# Designing a Minibinder for Ribosomal Silencing Factor RsfS

The target is ribosomal silencing factor RsfS from Clostridia.

Target sequence: MLKQIVKVLDDKKSIDICVLKIDRISTIADYFVICSGTSVTHTKAIADELEEKMRESGLELLHKEGYDFGKWILMDYGSVIVHIFTKEERNFYDLERIWADAEKIGVDNLLQVNYNNT

Starting minibinder: MRRLSRRPRLENALRFLKYLLSRFLRRHGRGDEEEVEEVFMEVLSTMDDDMSEEEVVIIFMRALR

Predicted structure:
């Protein structure tokens, strides 16, 4: 599930994909996946593509929140909660700082690519 | 009604936080709609009326830990 979500977000050109492992910190989920779109149009397109691709894989979306507003979209896949922000809204809330004690999972490892700092 | 109609960013944040609270309570064998609302309002009661959306999110997220 987690790898599939990250792959879809990457293919849809999501920016700064961050994976936080929160299972030892909270009972609400095992992972937060946080990414950015360049606009409200882009965040909605990311959400639409994610929902479509996960449904094709037989993975049902449990809840979607904030789609109409589009600056912060929550998509609940049970063990994984996806947060799709515009860049400005992401910087405003700074969820990564709130959850700074969470383990960050390397996106390159989830995509099975060599480490690349370019 | 809530004064949320004048603060759409806050309204959206509170909908997110209430949903996350409902998940938290279900994982602890609770979570009927009345319990979610009661706990949600209790957490809100600890906050100042002029608190920013960011501060509201911080307080709620820490309560879900």
């Amino acid at each position: 599930m987690l790898k599939q979500i990250v792959k879809v977000l990457d293919d849809k050109k999501s920016i700064d994909i961050c994976v936080l492992k929160i299972d030892r910190i909270s009972t609400i989920a095992d992972y937060f996946v946080i990414c950015s779109g360049t606009s409200v149009t882009h965040t909605k397109a990311i959400a639409d593509e994610l929902e479509e691709k996960m449904r094709e894989s037989g993975l049902e979306l449990l809840h979607k929140e904030g789609y109409d507003f589009g600056k912060w979209i929550l998509m609940d896949y049970g063990s994984v909660i996806v947060h799709i922000f515009t860049k400005e809204e992401r910087n405003f809330y700074d969820l990564e700082r709130i959850w700074a004690d969470a383990e960050k999972i390397g996106v390159d490892n989830l995509l099975q690519v060599n480490y690349n700092n370019t | 009604m809530r004064r949320l109609s004048r603060r759409p960013r806050l309204e959206n944040a509170l909908r997110f936080l209430k949903y996350l609270l409902s998940r938290f309570l279900r994982r602890h064998g609770r979570g009927d709609e009345e319990e979610v609302e009661e706990v949600f309002m209790e957490v809100l009661s600890t906050m100042d009326d002029d608190m920013s959306e960011e501060e509201v999110v911080i307080i709620f997220m820490r309560a879900l830990r």

All structures and binding outcomes here are computed predictions, not measurements.

## 1. R23K

R23K is predicted to be advantageous. From the binder's first helix, arginine forms a salt bridge with target D76 and hydrogen bonds to the backbone of I28 and G78. Lysine keeps these interactions and packs against I28 instead of G78, so its slimmer tip may fit the site better. This mutant becomes the working design.

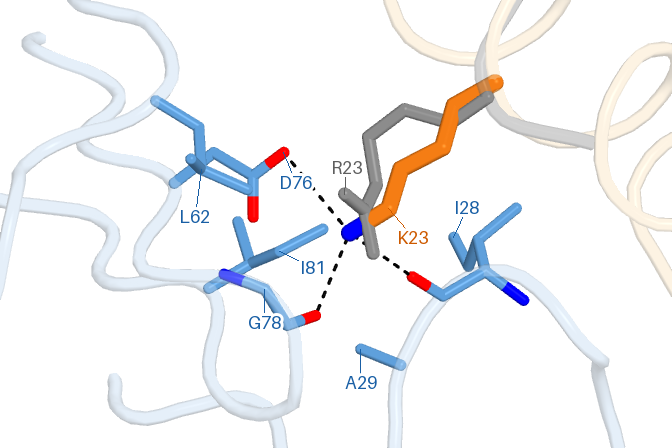
R23K near target I28, D76 and G78, with the old side chain gray, the new one orange and target residues blue. These views use one predicted model apiece and draw its polar contacts as dashes; the text goes by what most predictions agree on, which may be fewer bonds.

## 2. E54N + I58E

Together, E54N + I58E are predicted to be advantageous. Both sit in the third helix. Binder E54 rests on target F92, whereas asparagine also reaches Y93 and hydrogen bonds to the F92 backbone. Glutamate at 58 keeps isoleucine's contact with target I98 and adds a salt bridge to R97. Either new polar interaction could outweigh the packing lost at binder R9 and M61. Both substitutions are kept.

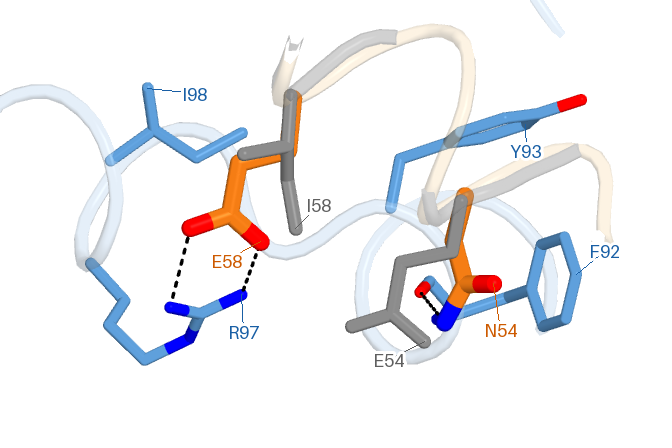
E54N + I58E beside target F92, Y93, R97 and I98.

## 3. R9Q + R65I

The prediction for R9Q + R65I is damaging. In the first helix, R9 forms a salt bridge with target E89 and lies against F92. Glutamine exchanges these for hydrogen bonds to E89 and Y93 and contact with F69. At the binder's C-terminus, isoleucine keeps target W99 but loses I25 and the salt bridge to D101. Each substitution removes a charge pair, so either could be responsible. The working design stays.

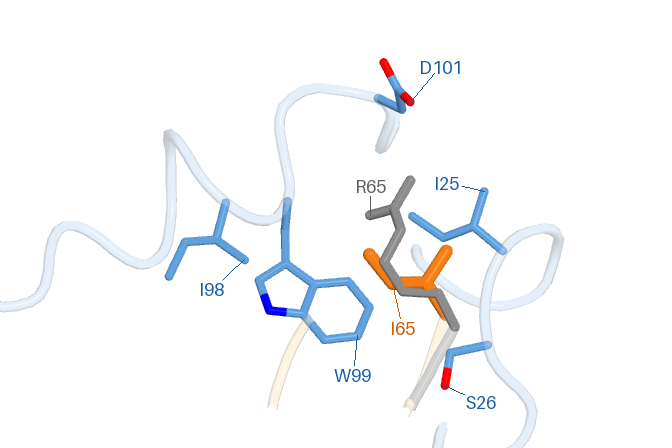
R65I with target I25, W99 and D101.

## 4. R9A

R9A alone is predicted to be damaging. Alanine touches only target F69, giving up both E89 and F92. This suggests that arginine's reach and charge matter, and that R9Q could account for the previous result. R9 is retained.

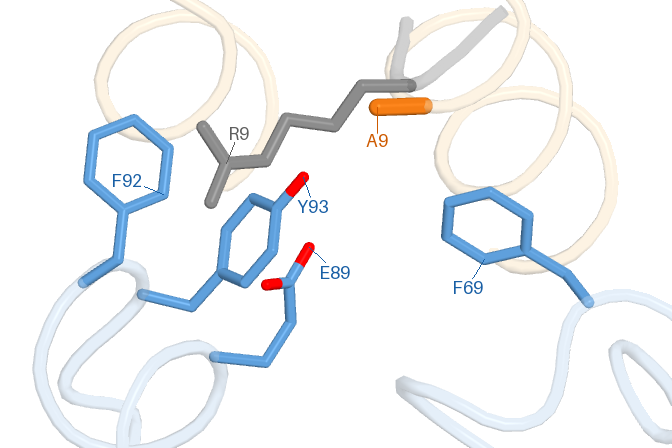
R9A near target F69, E89 and F92.

## 5. K23M + E53K

K23M + E53K is predicted to be severely damaging. Methionine lies against target D76 and I81 but cannot make lysine's salt bridge or backbone hydrogen bonds. In the third helix, E53K reverses a charge and loses target Y93 while keeping F92. Binder R15 and N54 also lose polar contacts. The cost cannot be divided between the substitutions, and neither is kept.

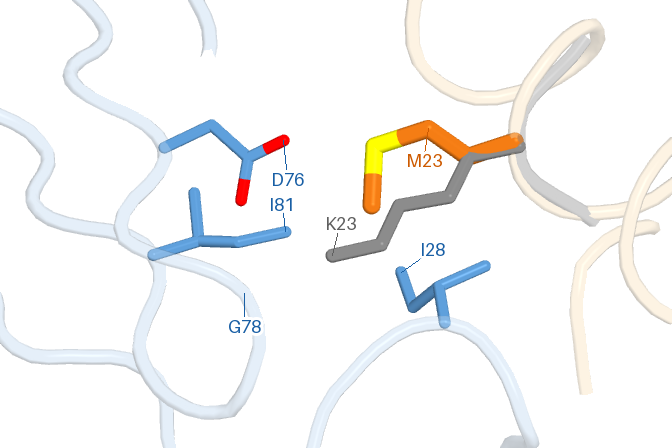
K23M among target I28, D76, G78 and I81.

## 6. R27Q

R27Q is predicted to be tolerated, with no clear gain. Arginine and glutamine both rest against target T27 from the first helix, so this contact apparently needs no positive charge. The working design keeps R27.

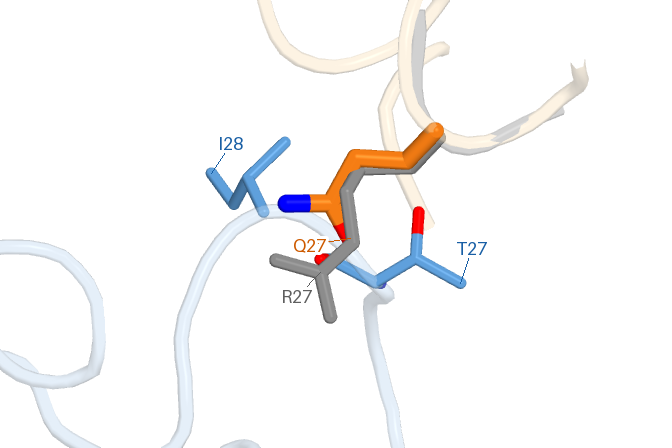
R27Q beside target T27 and I28.

## 7. Y19H + E53K

For Y19H + E53K, the predicted effect is severely damaging. Y19, in the first helix, covers target H63, L74 and D76 and hydrogen bonds to D76. The smaller histidine keeps that bond but packs only on H63. Lysine at 53 again loses target Y93. Reduced packing at either site could contribute, although E53K is now common to two large losses. Both are discarded.

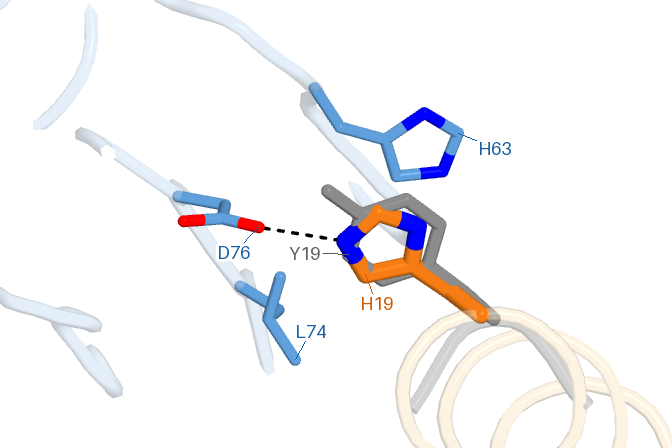
Y19H against target H63, L74 and D76.

## 8. R9Y

R9Y is predicted to be damaging. Tyrosine contacts target F69 and hydrogen bonds to K71, leaving E89 and F92. Glutamine, alanine and tyrosine all shift toward F69 and lack the salt bridge, which suggests that neither bulk nor hydrogen bonding replaces arginine's charge. R9 stays.

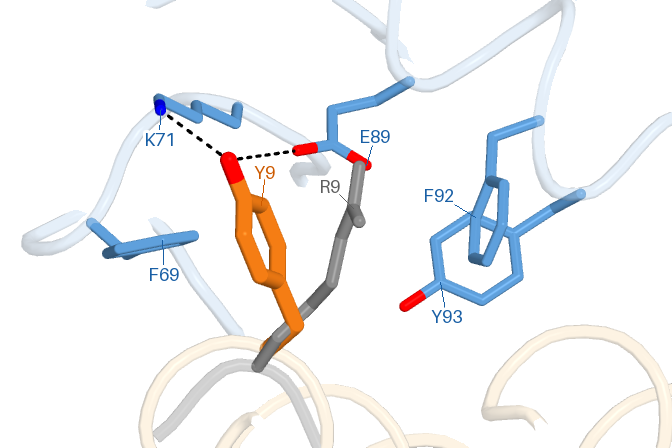
R9Y with target F69, K71, E89 and F92.

## 9. V36I

The prediction for V36I is neutral. This position is in the binder's second helix, where neither side chain makes a lasting contact with the target. The extra methyl group is not carried forward.

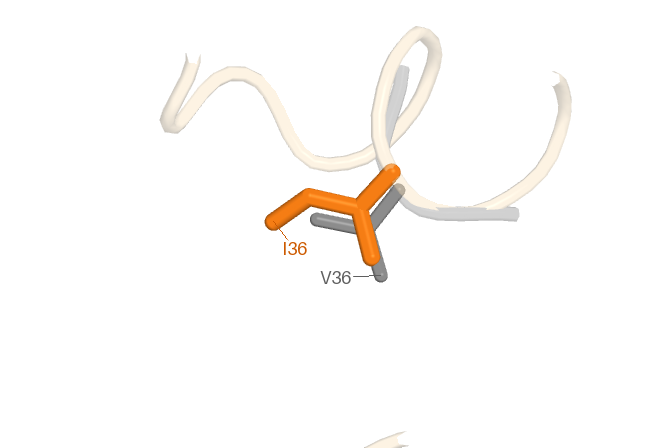
V36I, with no target residue close enough to be drawn.

## 10. R62K

R62K is predicted to be tolerated, leaving binding about the same. Since I58E and E54N were introduced, R62 in the third helix has been close to the like-charged target R97. Lysine has no persistent target contact, yet brings no benefit, so any repulsion is probably minor. R62 remains.

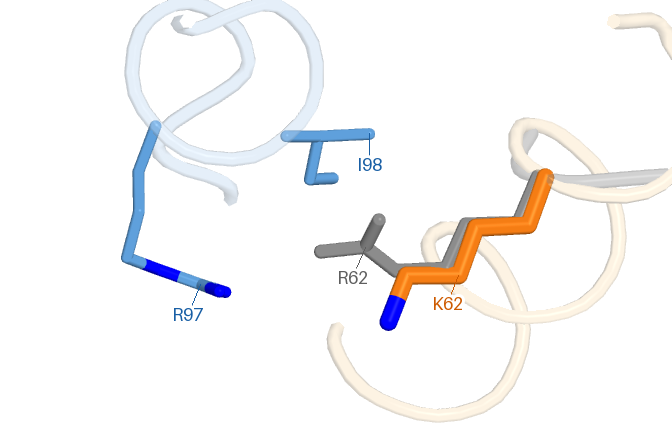
R62K near target R97 and I98.

## 11. R65Q

R65Q is predicted to be advantageous. Glutamine gives up target I25 and the D101 salt bridge, keeps W99, and hydrogen bonds to the backbone of I98. Binder R9 also regains target Y93, and binder R62 meets I98. A backbone hydrogen bond, which the isoleucine tried earlier cannot offer through its side chain, may be worth more than an exposed charge pair at the chain's end. Q65 joins the working design.

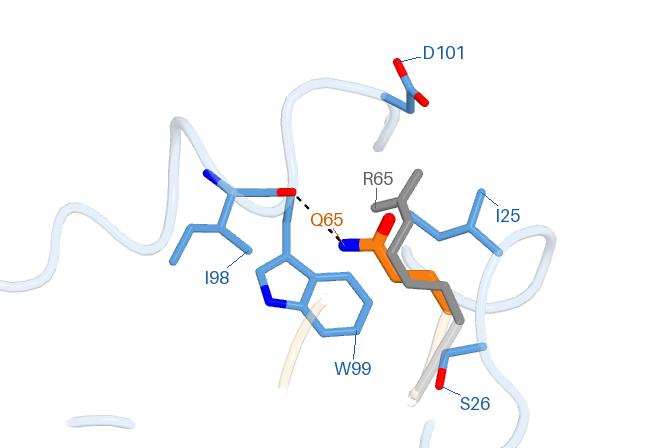
R65Q with target I25, I98, W99 and D101.

## 12. H28N + E53N

H28N + E53N is predicted to be severely damaging. Histidine in the first helix hydrogen bonds to target T27, while asparagine makes no stable contact. At 53, asparagine still lies against target F92 and Y93, so the contacts reveal no cost there. The lost hydrogen bond or the lost negative charge could matter. Neither substitution is adopted.

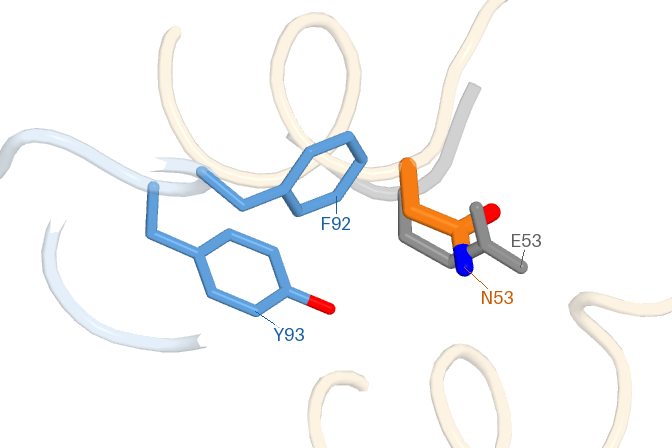
E53N against target F92 and Y93.

## 13. R15G + F16I

The pair R15G + F16I is predicted to be advantageous. Both lie in the first helix. Glycine gives up arginine's salt bridge with target E65 and only grazes that residue. Isoleucine keeps phenylalanine's contacts with target E65 and W72 and exchanges G66 for L74.

Nearby, binder N12 gains a hydrogen bond to the W72 backbone, A13 meets W72, and R9 packs against E89, although N54 loses its backbone hydrogen bond. Smaller side chains may let the helix settle closer to the target's strands. Neither substitution is tested alone, and both enter the working design.

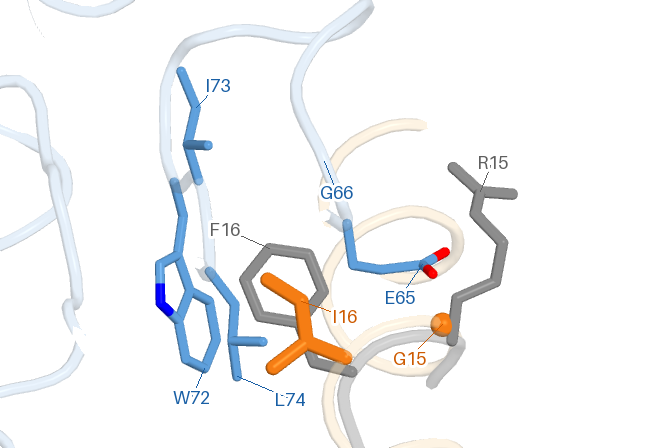
R15G + F16I facing target E65, G66, W72 and L74.

## 14. M1P + E53N

A damaging effect is predicted for M1P + E53N. Neither methionine nor proline at the binder's N-terminus holds a target contact, so E53N is the likelier cause. Asparagine again keeps target F92 and Y93, and the contacts do not explain the loss. The working design is unchanged.

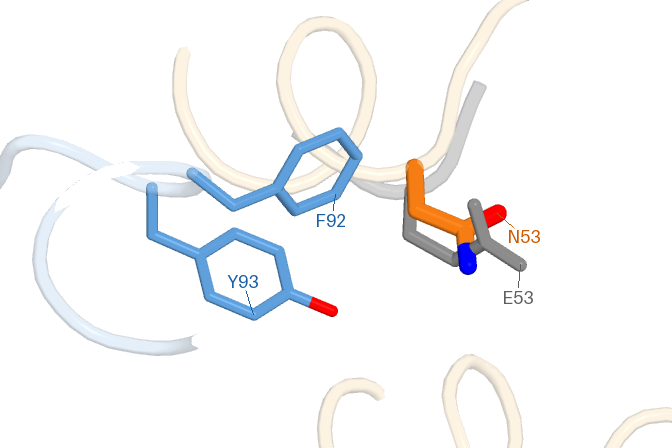
E53N beside target F92 and Y93.

## 15. A13R + E53D

A13R + E53D is predicted to be severely damaging. In the first helix, alanine touches only target W72. Arginine adds F69, Y93 and a salt bridge to E89, but binder N12 loses its hydrogen bond to the W72 backbone, perhaps through crowding. Aspartate at 53 preserves the charge but is shorter and loses target Y93. Either substitution could be at fault, and neither is kept. More contacts need not mean better predicted binding.

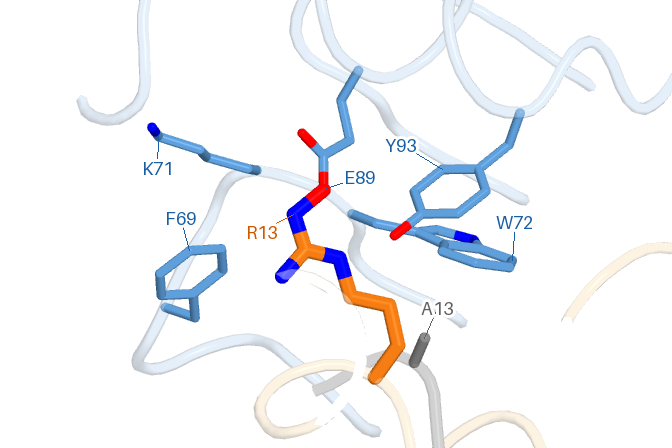
A13R among target F69, W72, E89 and Y93.

## 16. E11R

E11R is predicted to be tolerated, with essentially no change. Although it lies in the first helix, neither side chain engages the target steadily, which probably explains why a charge reversal matters so little. E11 stays.

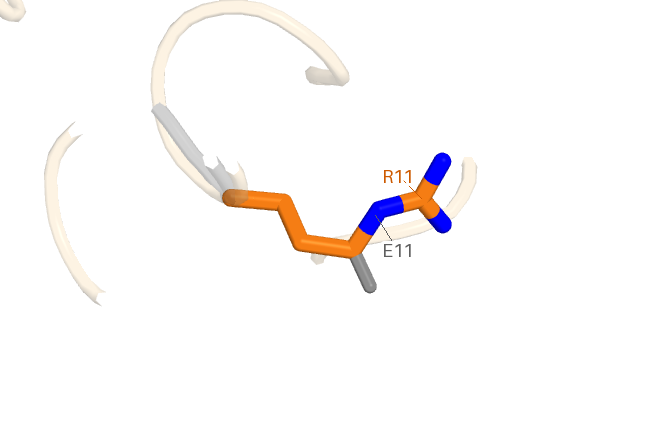
E11R, with no target residue near enough to be shown.

## 17. F24Y

The predicted effect of F24Y is neutral. Either ring packs from the first helix against target I28, and the added hydroxyl finds no hydrogen bond on the target. Binder M61 picks up target I98 without evident benefit. F24 is retained.

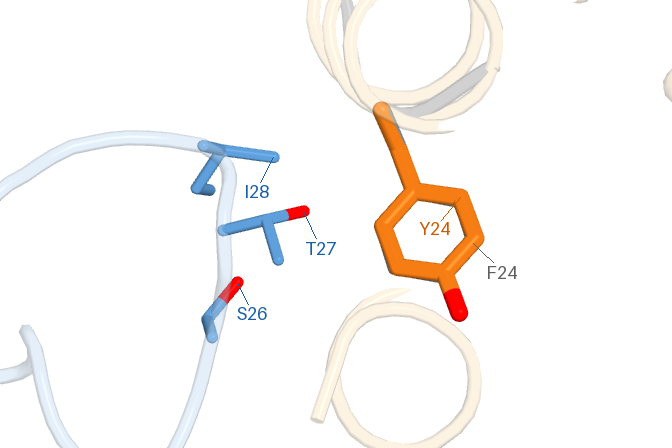
F24Y near target S26, T27 and I28.

## The final design

The best design is mutant 13, which carries R15G + F16I + R23K + E54N + I58E + R65Q. It is predicted to bind far better than the starting minibinder, with a confidently modelled interface.

Final sequence: MRRLSRRPRLENALGILKYLLSKFLRRHGRGDEEEVEEVFMEVLSTMDDDMSENEVVEIFMRALQ

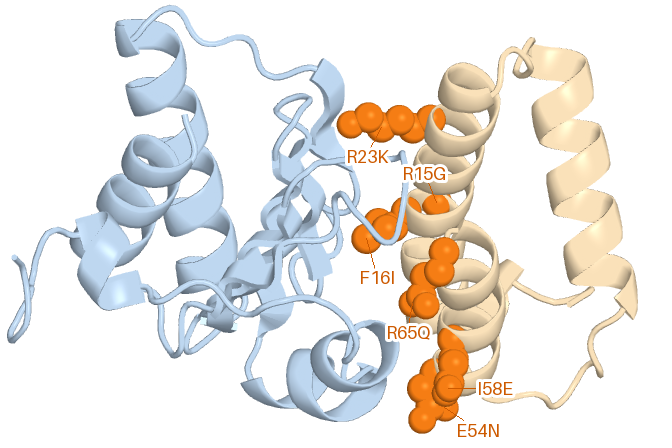
The final complex, with the target pale blue, the binder pale orange and side chains that differ from the start as orange spheres.

## What the predictions favor

The binder's first and third helices carry the interface. On the first, the predictions favor arginine at 9, paired with target E89, and lysine at 23, reaching target D76 and the backbone of I28 and G78. Between them, the small A13 and the hydrophobic I16 and L20 cover target W72 and L74, with I16 favored in combination with G15. Binder Y19 and H28 hydrogen bond to target D76 and T27, though neither is tested alone.

On the third helix, the predictions favor E53 and N54 against target F92 and Y93, with E58 paired to R97, while binder V57 and M61 supply nonpolar packing around target W72. At the C-terminus, they favor a neutral glutamine that bonds to the target's I98 backbone.

The changes to avoid are replacing R9 and, probably, replacing E53: every mutant altering 53 is predicted to be damaging, though each carries a second substitution. Removing the charge at 23 or adding bulk at 13 is also suspect. The substitutions tried at binder positions 11, 24, 27, 36 and 62 make little predicted difference.